Substitutions in a minibinder against the ACT-like domain of a plant bHLH protein

The target was the plant bHLH transcription factor ACT-like domain-containing protein from the NPAAA clade.

Target sequence, possibly one domain of the protein: MDDTTILDKAKDYVENLQERVKELEQESGSNINMCNNKRTQNVNSNEYSCGTDDNLPVVQAKVLQREVLVIIYCEKQNGVILKILTHLENLHLSVVNSSVLQFGKSNLNITIVAQMGDGYKITVDELVKTLRLVISTQ

Starting minibinder, 80 residues: SEIHDLLMELLDTFEKMSEDPMSEYLMRRAARLKRKLIKFIRSVDPDSDAGKKGRIALSLHTNFMVALRQVRFYLVELAN

This is the structural model for those sequences.
């Protein structure tokens, strides 16, 4: 198997796993994923679509043990990724992984997994509020 | 070649973790593979074929691990 074929297959595993994430988010009742994946087919009502321009930024955070999963839908803007990462580090969250996906013409889906440090003291609700402010402030 | 071996390890790791996302052994193996990729990338000419492949592999590893950790989170949540 040559290197190009290996990389193509590895990419397929990534895409398949990302699709599995969307399916699990739907099963768990995550509001953000449902808005992004189903809004073009929901013609029965003019329901709002999460992660669209008309309701951005959207910030969700979840905790499992000592890890925090942060999901952000926001408009593409210079330095927004750095602002988010800096804010998390200031709160004593050590970023383990991050992913940035573009959706639509000018929007980002940012996913961050971070580990709680000893200085992390705020609630998930407070984390979400402060992230929303950081993204909205210039 | 060294890059070929790393790419084969990447693919094998992705396959196994997709089948067993809750395995702590595979999580540690993935962390070791990331360190190998970073070390390799630093050791080669960034404009070389091997260097380009290494960076693609590291990007894929990063995207896979974010998705994999999300799967782990939701599987635990749904089990409760």
């Amino acid at each position: 198997m040559d290197d190009t074929t290996i990389l193509d297959k590895a990419k397929d595993y990534v895409e398949n796993l990302q699709e599995r994430v969307k399916e699990l988010e739907q099963e768990s009742g995550s509001n953000i994923n449902m808005c992004n994946n189903k809004r073009t087919q929901n013609v029965n009502s003019n329901e709002y679509s999460c992660g669209t321009d008309d309701n951005l930024p959207v910030v969700q955070a979840k905790v499992l043990q000592r890890e925090v999963l942060v999901i952000i839908y926001c408009e593409k803007q210079n330095g927004v990724i750095l602002k988010i990462l800096t804010h998390l580090e200031n709160l004593h969250l050590s970023v383990v992984n991050s992913s940035v996906l573009q959706f639509g013409k000018s929007n980002l889906n940012i996913t961050i997994v971070a580990q709680m440090g000893d200085g992390y003291k705020i609630t998930v609700d407070e984390l979400v509020k402060t992230l929303r402010l950081v993204i909205s402030t210039q | 070649s060294e890059i070929h071996d790393l790419l084969m390890e990447l693919l094998d790791t992705f396959e196994k973790m997709s089948e067993d996302p809750m395995s702590e052994y595979l999580m540690r193996r993935a962390a070791r593979l990331k360190r190998k990729l970073i070390k390799f990338i630093r050791s080669v000419d960034p404009d070389s074929d091997a260097g380009k492949k290494g960076r693609i592999a590291l990007s894929l590893h990063t995207n896979f691990m974010v998705a994999l950790r999300q799967v782990r989170f939701y599987l635990v949540e749904l089990a409760n």

All structures and binding changes described here were computed from predicted interfaces, not measured.

In the first trial, I3F/K53W was introduced into the parent (the best design so far, here the starting one), and predicted binding was essentially unchanged. Binder position 3, in helix 1, only grazed the target's D3 with either side chain. In helix 3, K53 had formed a salt bridge with D3 and rested against the target's L7. Tryptophan gave up the charge pair but touched D3, T4 and L7, while the binder's I56 lost L7. The gains and losses may have cancelled.

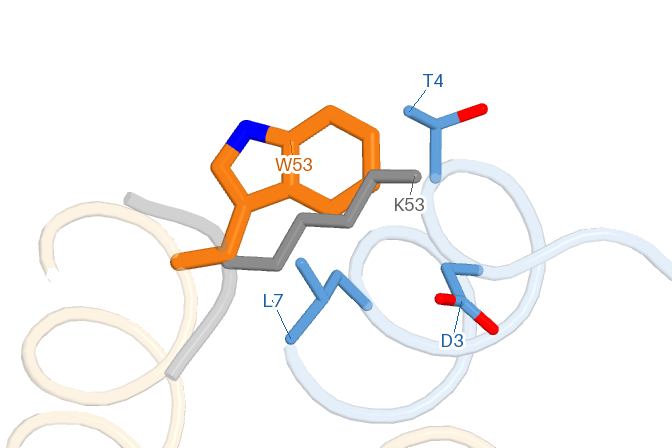
K53W beside target D3, T4 and L7, with the old side chain gray, the new one orange and target residues blue. Only one of the repeated predictions is pictured each time, with dashes for its possible hydrogen bonds; the text counts only contacts that most of the models share.

Grafting H4K onto the parent left its predicted grip about the same. The helix 1 histidine had hydrogen-bonded to the target's D3, whereas lysine made a salt bridge there and a hydrogen bond to the backbone of the target's M1. Polar contacts near a chain end must compete with water, which may explain why they added so little.

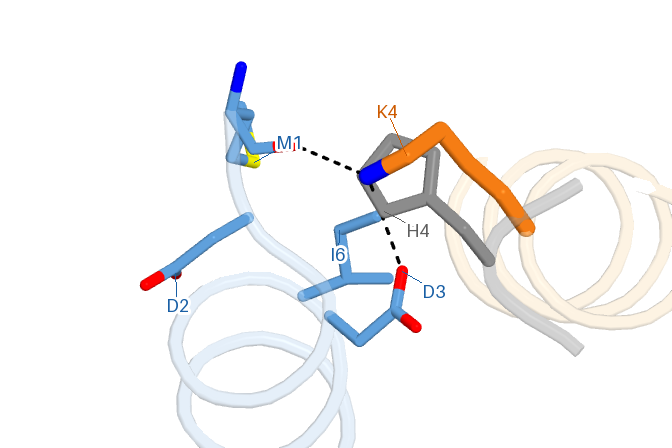
H4K with target M1, D2, D3 and I6.

The L10K variant was predicted to perform far worse than the parent. This helix 1 leucine had only brushed the target's A10, and the variant could not be placed reliably on the target. So slight a contact does not explain the result, though a charge in a nonpolar spot might have disturbed the binder's own fold.

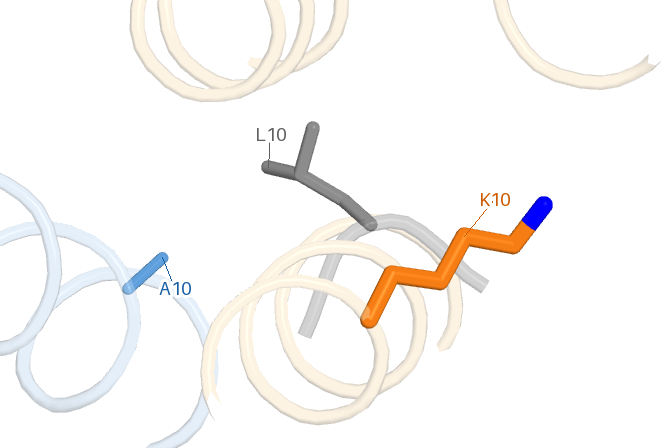
L10K near target A10, with the variant laid onto the parent's pose.

With T62N/L68I, both in helix 3, the complex was expected to form more readily. T62 had hardly reached the target's strand residues N97 and S98, but asparagine hydrogen-bonded to N97 and to the backbone of S98. Isoleucine kept the leucine's contact with the target's L17, and the binder's A67 lost touch with the target's Q18. An amide suits such a polar strand, although neither substitution was tested alone. This variant became the parent.

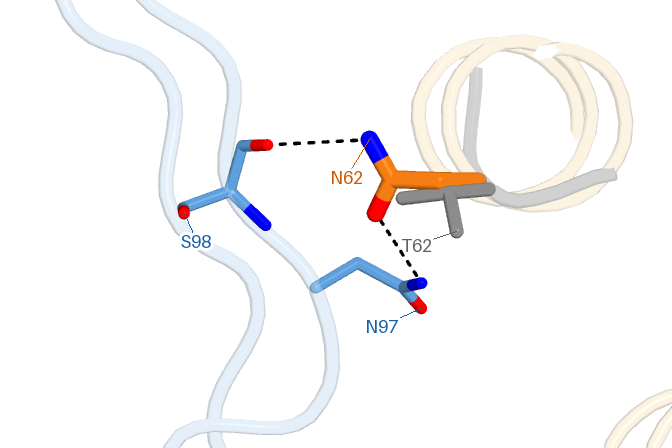
T62N with target N97 and S98.

The binder was next altered by F14W/K53F/Q70F/L78N, and its predicted grip loosened greatly. In the parent, F14 had lain against the target's A10, Y13 and V14, K53 against D3 and L7, Q70 against V21, L69 and T111, and L78 against E27 and S28. The variant had no trustworthy modelled placement. Larger rings may have crowded the interface, but no single substitution could be blamed.

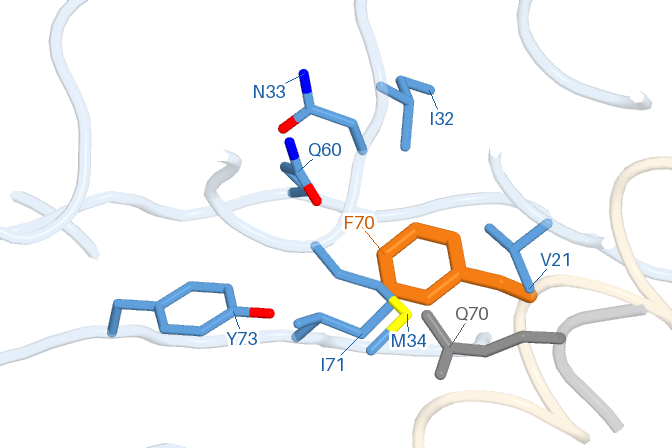
Q70F among target V21, I32, N33, M34, Q60, I71 and Y73.

Owing to A57M/N62S/Y74H/L75H, all in helix 3, the predicted interaction was undermined. Methionine, like alanine, only skimmed the target's L7. Serine kept the backbone bond to the target's S98 but lost N97. Y74 had contacted the target's L24, E25 and K62, hydrogen-bonding to E25, whereas histidine reached only L24. H75 made no lasting contact where leucine had met L24. The binder's E77 gained the target's K62, but L78 lost its partners. Histidines were plausibly poor cover for this partly nonpolar surface.

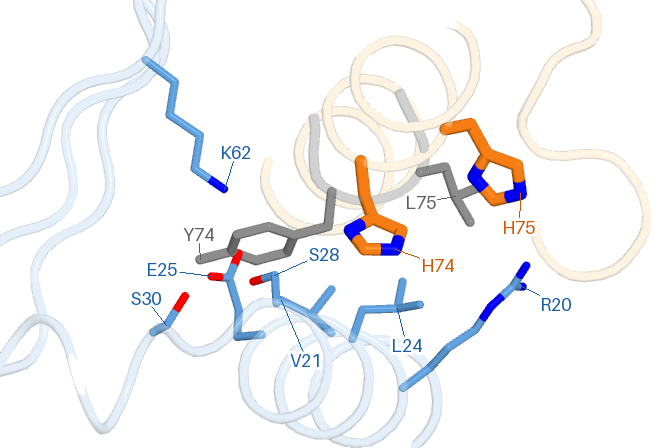
Y74H/L75H near target R20, V21, L24, E25, S28, S30 and K62.

When L78Y was introduced, predicted binding weakened. Leucine, near the end of helix 3, had sat against the target's E27 and S28. Tyrosine found no stable contact, and the binder's L75 also came away from the target's L24. The fit at this end of the helix seemed sensitive to side-chain shape.

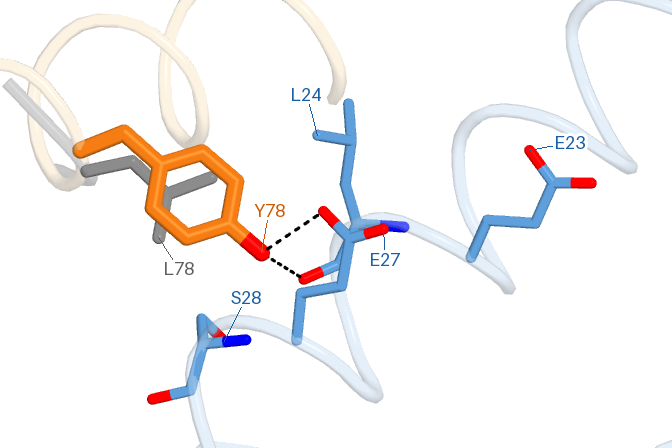
L78Y with target E23, L24, E27 and S28.

Grafting Q70L/F73Y onto the parent made little difference to its modelled grip. Leucine kept the glutamine's contacts with the target's V21 and L69 but not T111. F73 had spread across the target's K62, V63, L64, E67, V68 and L69, while tyrosine touched only K62 and V63. The binder's E77 also lost a salt bridge to K62. A better nonpolar match at position 70 may have offset these losses.

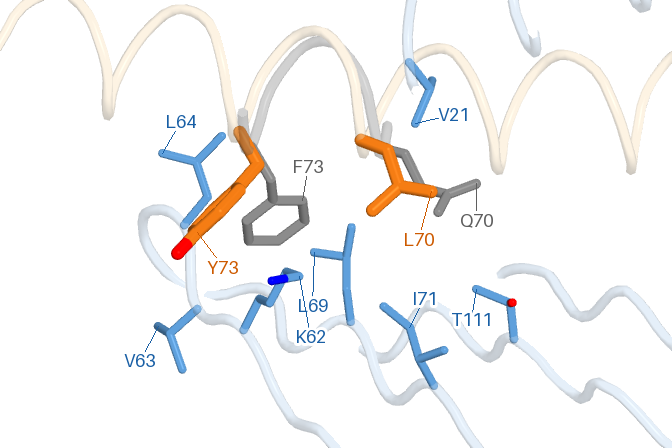
Q70L/F73Y with target V21, K62, V63, L64, L69, I71 and T111.

Against the target, the R69Y variant was predicted to outperform the parent. This helix 3 arginine had formed a salt bridge with the target's E67 and touched V113. Tyrosine lay against both and added the target's V96. Since the substitution came alone, it suggested that these valine-rich strands favored an aromatic ring over a charge pair. It was carried forward.

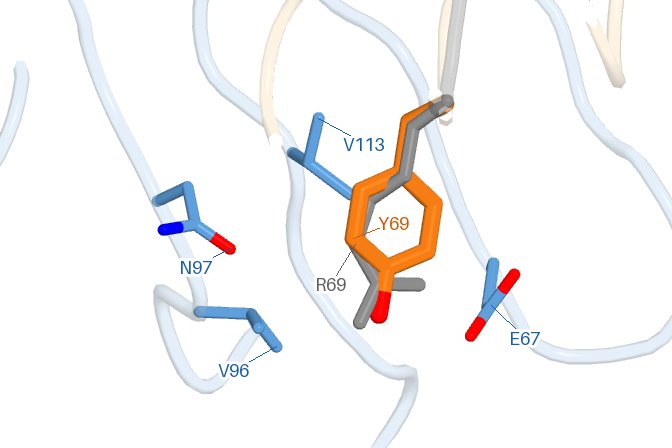
R69Y with target E67, V96, N97 and V113.

Once the binder underwent E77M/L78W, its complex was expected to form far less readily. In this parent, E77 had hydrogen-bonded to the target's S30 and paired with K62, while L78 met E27 and S28. Neither replacement held a contact. The binder's F73 also lost the target's V63, and L75 lost L24. As with tyrosine at position 78, the end of helix 3 appeared to engage less well.

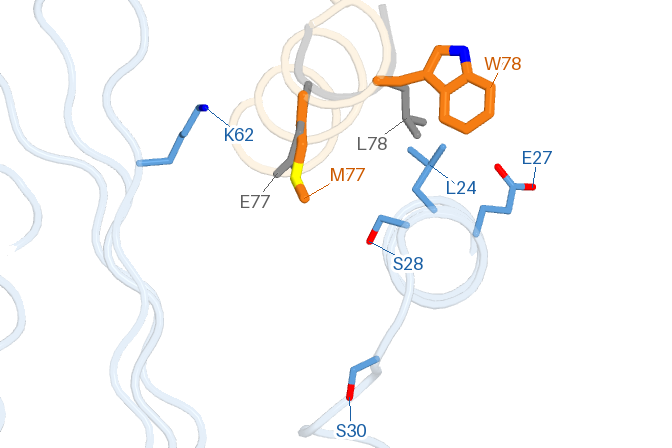
E77M/L78W near target L24, E27, S28, S30 and K62.

The binder was then altered by F73L/L78M, which loosened its predicted grip sharply. Leucine retained only the target's K62 and L64 from the phenylalanine's broad footprint, and the binder's Q70 lost the target's T111. Methionine kept the target's E27 and S28 and added L24. The binder's L60 gained the target's A10, and Y69 gained L69 and a backbone hydrogen bond to E67. Losing the ring at position 73 seemed the likelier cause, though it was not isolated.

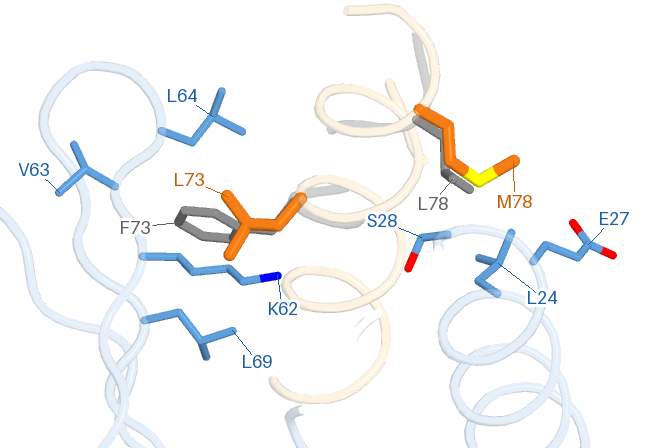
F73L/L78M with target L24, E27, S28, K62, V63, L64 and L69.

Through I38T/Y69W/Q70L/F73Y, the predicted interaction was reinforced. Position 38, in helix 2, had no regular target contact before or after. Tryptophan gave up the tyrosine's contact with the target's V96 but covered K62, V63, L64, E67, V68, L69 and V113, and hydrogen-bonded to E67. L70 met the target's V21, K62 and L69, losing T111, while Y73 drew back to K62 and V63.

The neighbors shifted too. The binder's N63 gained a hydrogen bond to the target's S99, Y74 gained one to K62, and M65 reached N97. Meanwhile the binder's N62 lost its bond to S98, and V66 left N97 and S98. Q70L/F73Y had been neutral earlier, so one reading is that tryptophan filled the surface that position 73 vacated, although I38T could not be excluded. All four substitutions passed into the new parent.

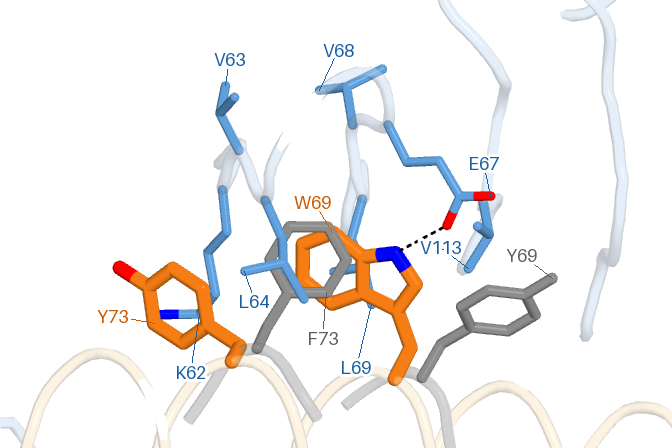
Y69W/F73Y with target K62, V63, L64, E67, V68, L69 and V113.

When S59N/W69R/L70Q/E77A was introduced, predicted binding fell steeply. Position 59 stayed clear of the target, and alanine lost E77's faint contact with the target's S28 and S30. Arginine made a salt bridge with the target's E67, hydrogen-bonded to N97 and kept V113, but abandoned the rest of the tryptophan's surface. Glutamine lost the target's K62, the binder's Y73 lost V63, and M65 lost N97. The result was consistent with polar bonds being unable to replace broad aromatic coverage here.

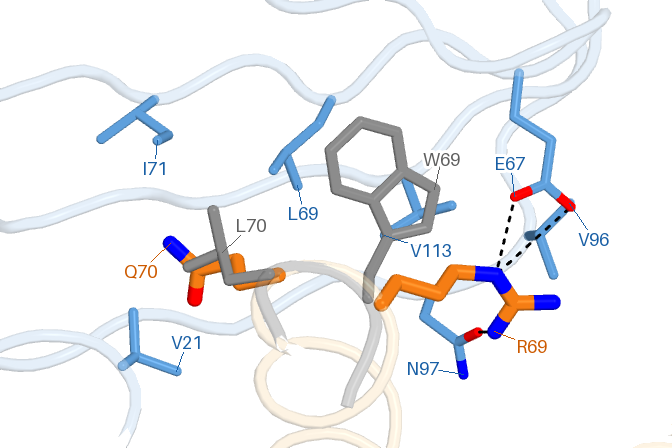
W69R/L70Q with target V21, E67, L69, I71, V96, N97 and V113.

Grafting A67L onto the parent kept its predicted grip roughly as it was. This helix 3 alanine had touched only the target's L17, and leucine extended to V14, Q18 and V21. However, the binder's F14 and L60 lost V14, and F64 lost the target's Y13. The extra bulk apparently redistributed contact along the target helix without a net gain.

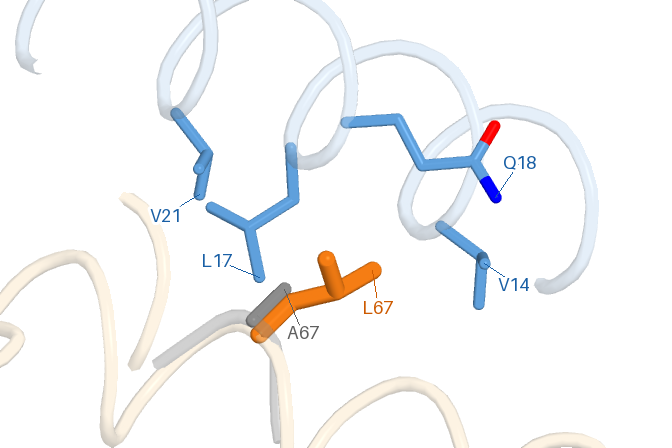
A67L with target V14, L17, Q18 and V21.

The K34H/K53D/L60I/E77Q variant was predicted to perform on par with the parent. In helix 2, K34 had hydrogen-bonded to the backbone of the target's V96, whereas histidine merely grazed N97. D53 kept the target's L7 but put a negative charge beside D3. I60 retained the target's A10 and K11 but lost V14, as did the binder's F14, and position 77 stayed marginal. The contacts did not explain this tolerance, but the salt bridge at position 53 again looked dispensable.

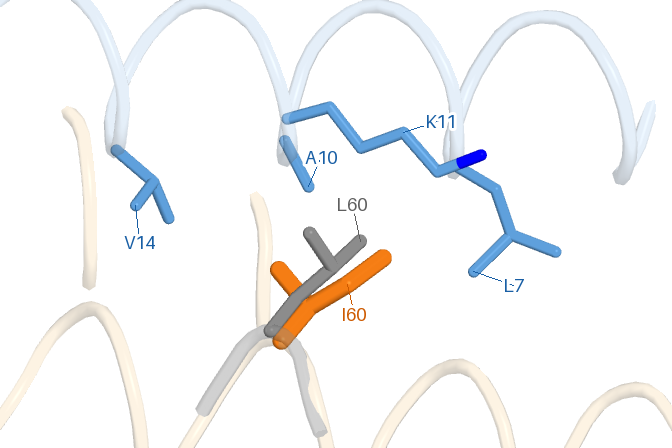
L60I with target L7, A10, K11 and V14.

With M8W/L10G/E15Y/F64M, the complex was expected to form about as readily as before. In helix 1, tryptophan added the target's M1 to the methionine's contact with I6, tyrosine met Y13 as glutamate had, and glycine lost the faint contact with A10. In helix 3, M64 kept the target's V14 and L17 but not Y13. That glycine was tolerated at position 10 suggested the earlier trouble came from adding lysine more than from removing leucine.

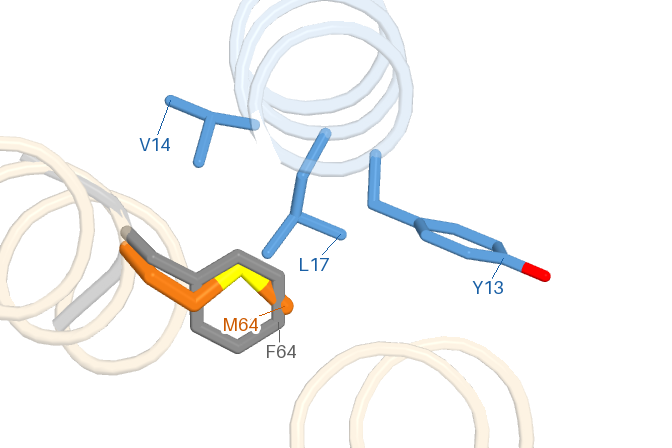
F64M with target Y13, V14 and L17.

The binder was altered by Y73F alone, and its predicted grip loosened. Tyrosine had touched the target's K62 and V63, while phenylalanine met K62, L64 and L69. The binder's N62 regained its bond to the target's S98, and V66 returned to N97 and S98. However, K34 and N63 lost their hydrogen bonds to the target's V96 and S99, and M65 left N97. Tyrosine had shown no advantage in the design with R69, so its value probably depended on context, perhaps by leaving room for W69.

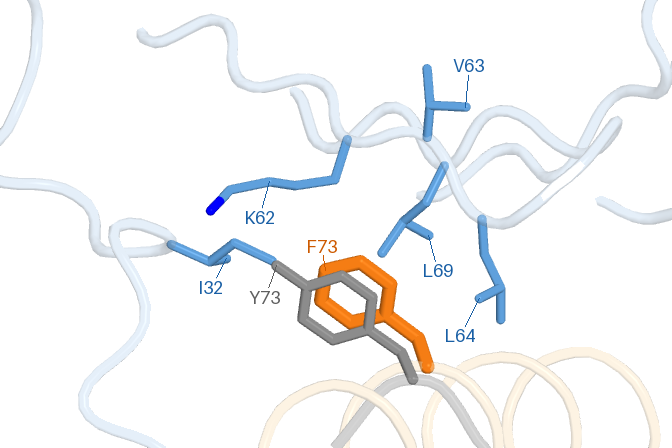
Y73F with target I32, K62, V63, L64 and L69.

Under K53E/F64L/A67K/I68V, the predicted interaction was largely undisturbed. E53 still touched the target's D3 and L7, despite sharing D3's charge. L64 kept the phenylalanine's contacts with the target's Y13, V14 and L17. K67 retained L17 and added a hydrogen bond to the target's Q18, while V68 only just reached L17. The binder's L60 lost V14, and V71 lost L17. Together with F64M, this suggested that position 64 did not require a ring.

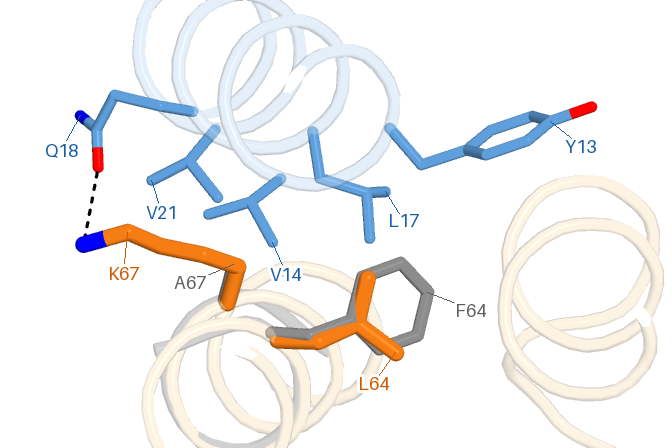
F64L/A67K with target Y13, V14, L17, Q18 and V21.

When K53Q/Y74G was introduced, predicted binding weakened. Glutamine stayed against the target's D3 and L7 without the salt bridge, and the binder's L60 lost the target's V14. Y74 had covered the target's L24, E25, S28 and S30 and hydrogen-bonded to E25 and K62, whereas glycine scarcely reached L24. Because even acidic residues had been tolerated at position 53, losing the tyrosine was the more likely cause.

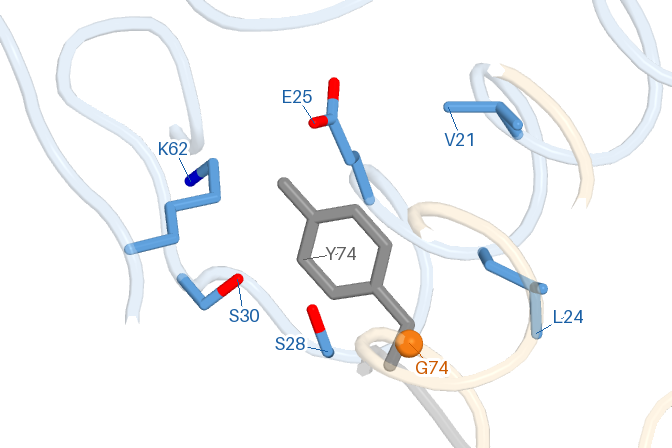
Y74G with target V21, L24, E25, S28, S30 and K62.

The best design overall was therefore the parent established in the twelfth trial, carrying I38T/T62N/L68I/R69W/Q70L/F73Y relative to the start. It was predicted to bind far better than the starting design, with a confidently modelled interface.

Final sequence: SEIHDLLMELLDTFEKMSEDPMSEYLMRRAARLKRKLTKFIRSVDPDSDAGKKGRIALSLHNNFMVAIWLVRYYLVELAN

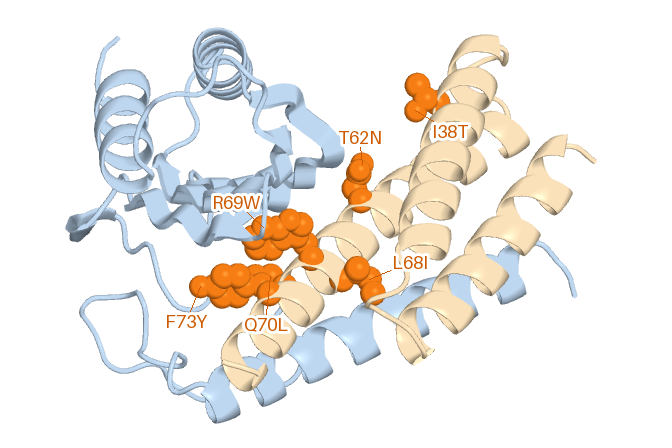
The whole final complex, with the target pale blue, the binder pale orange and side chains that differ from the start as orange spheres.

The predictions favored a binder whose helix 3 bridged the target's helix and strands. They preferred an aromatic residue at binder position 69, with tryptophan in the best design covering the target's K62 to L64, E67 to L69 and V113. Alongside it they favored leucine at 70 against the target's V21 and L69, tyrosine at 73, and tyrosine at 74, whose ring and hydroxyl suited the target's L24, E25 and K62. Leucines at binder positions 75 and 78 held the end of the helix against the target, and polar N62 and N63 met the target's N97 and S99.

Along the target's helix, the binder's L7, L11, F14, L60 and position 64 supplied nonpolar contact, though not all were tested. Binder positions 4, 53, 64 and 67 tolerated variety, and charge pairing with the target's D3 brought little predicted benefit. The predictions argued against lysine at binder position 10, tyrosine at 78, arginine at 69, and phenylalanine at 73 in the W69 design. Less certainly, since those substitutions came in groups, they also disfavored other replacements of L78, leucine at 73 and smaller residues at 74.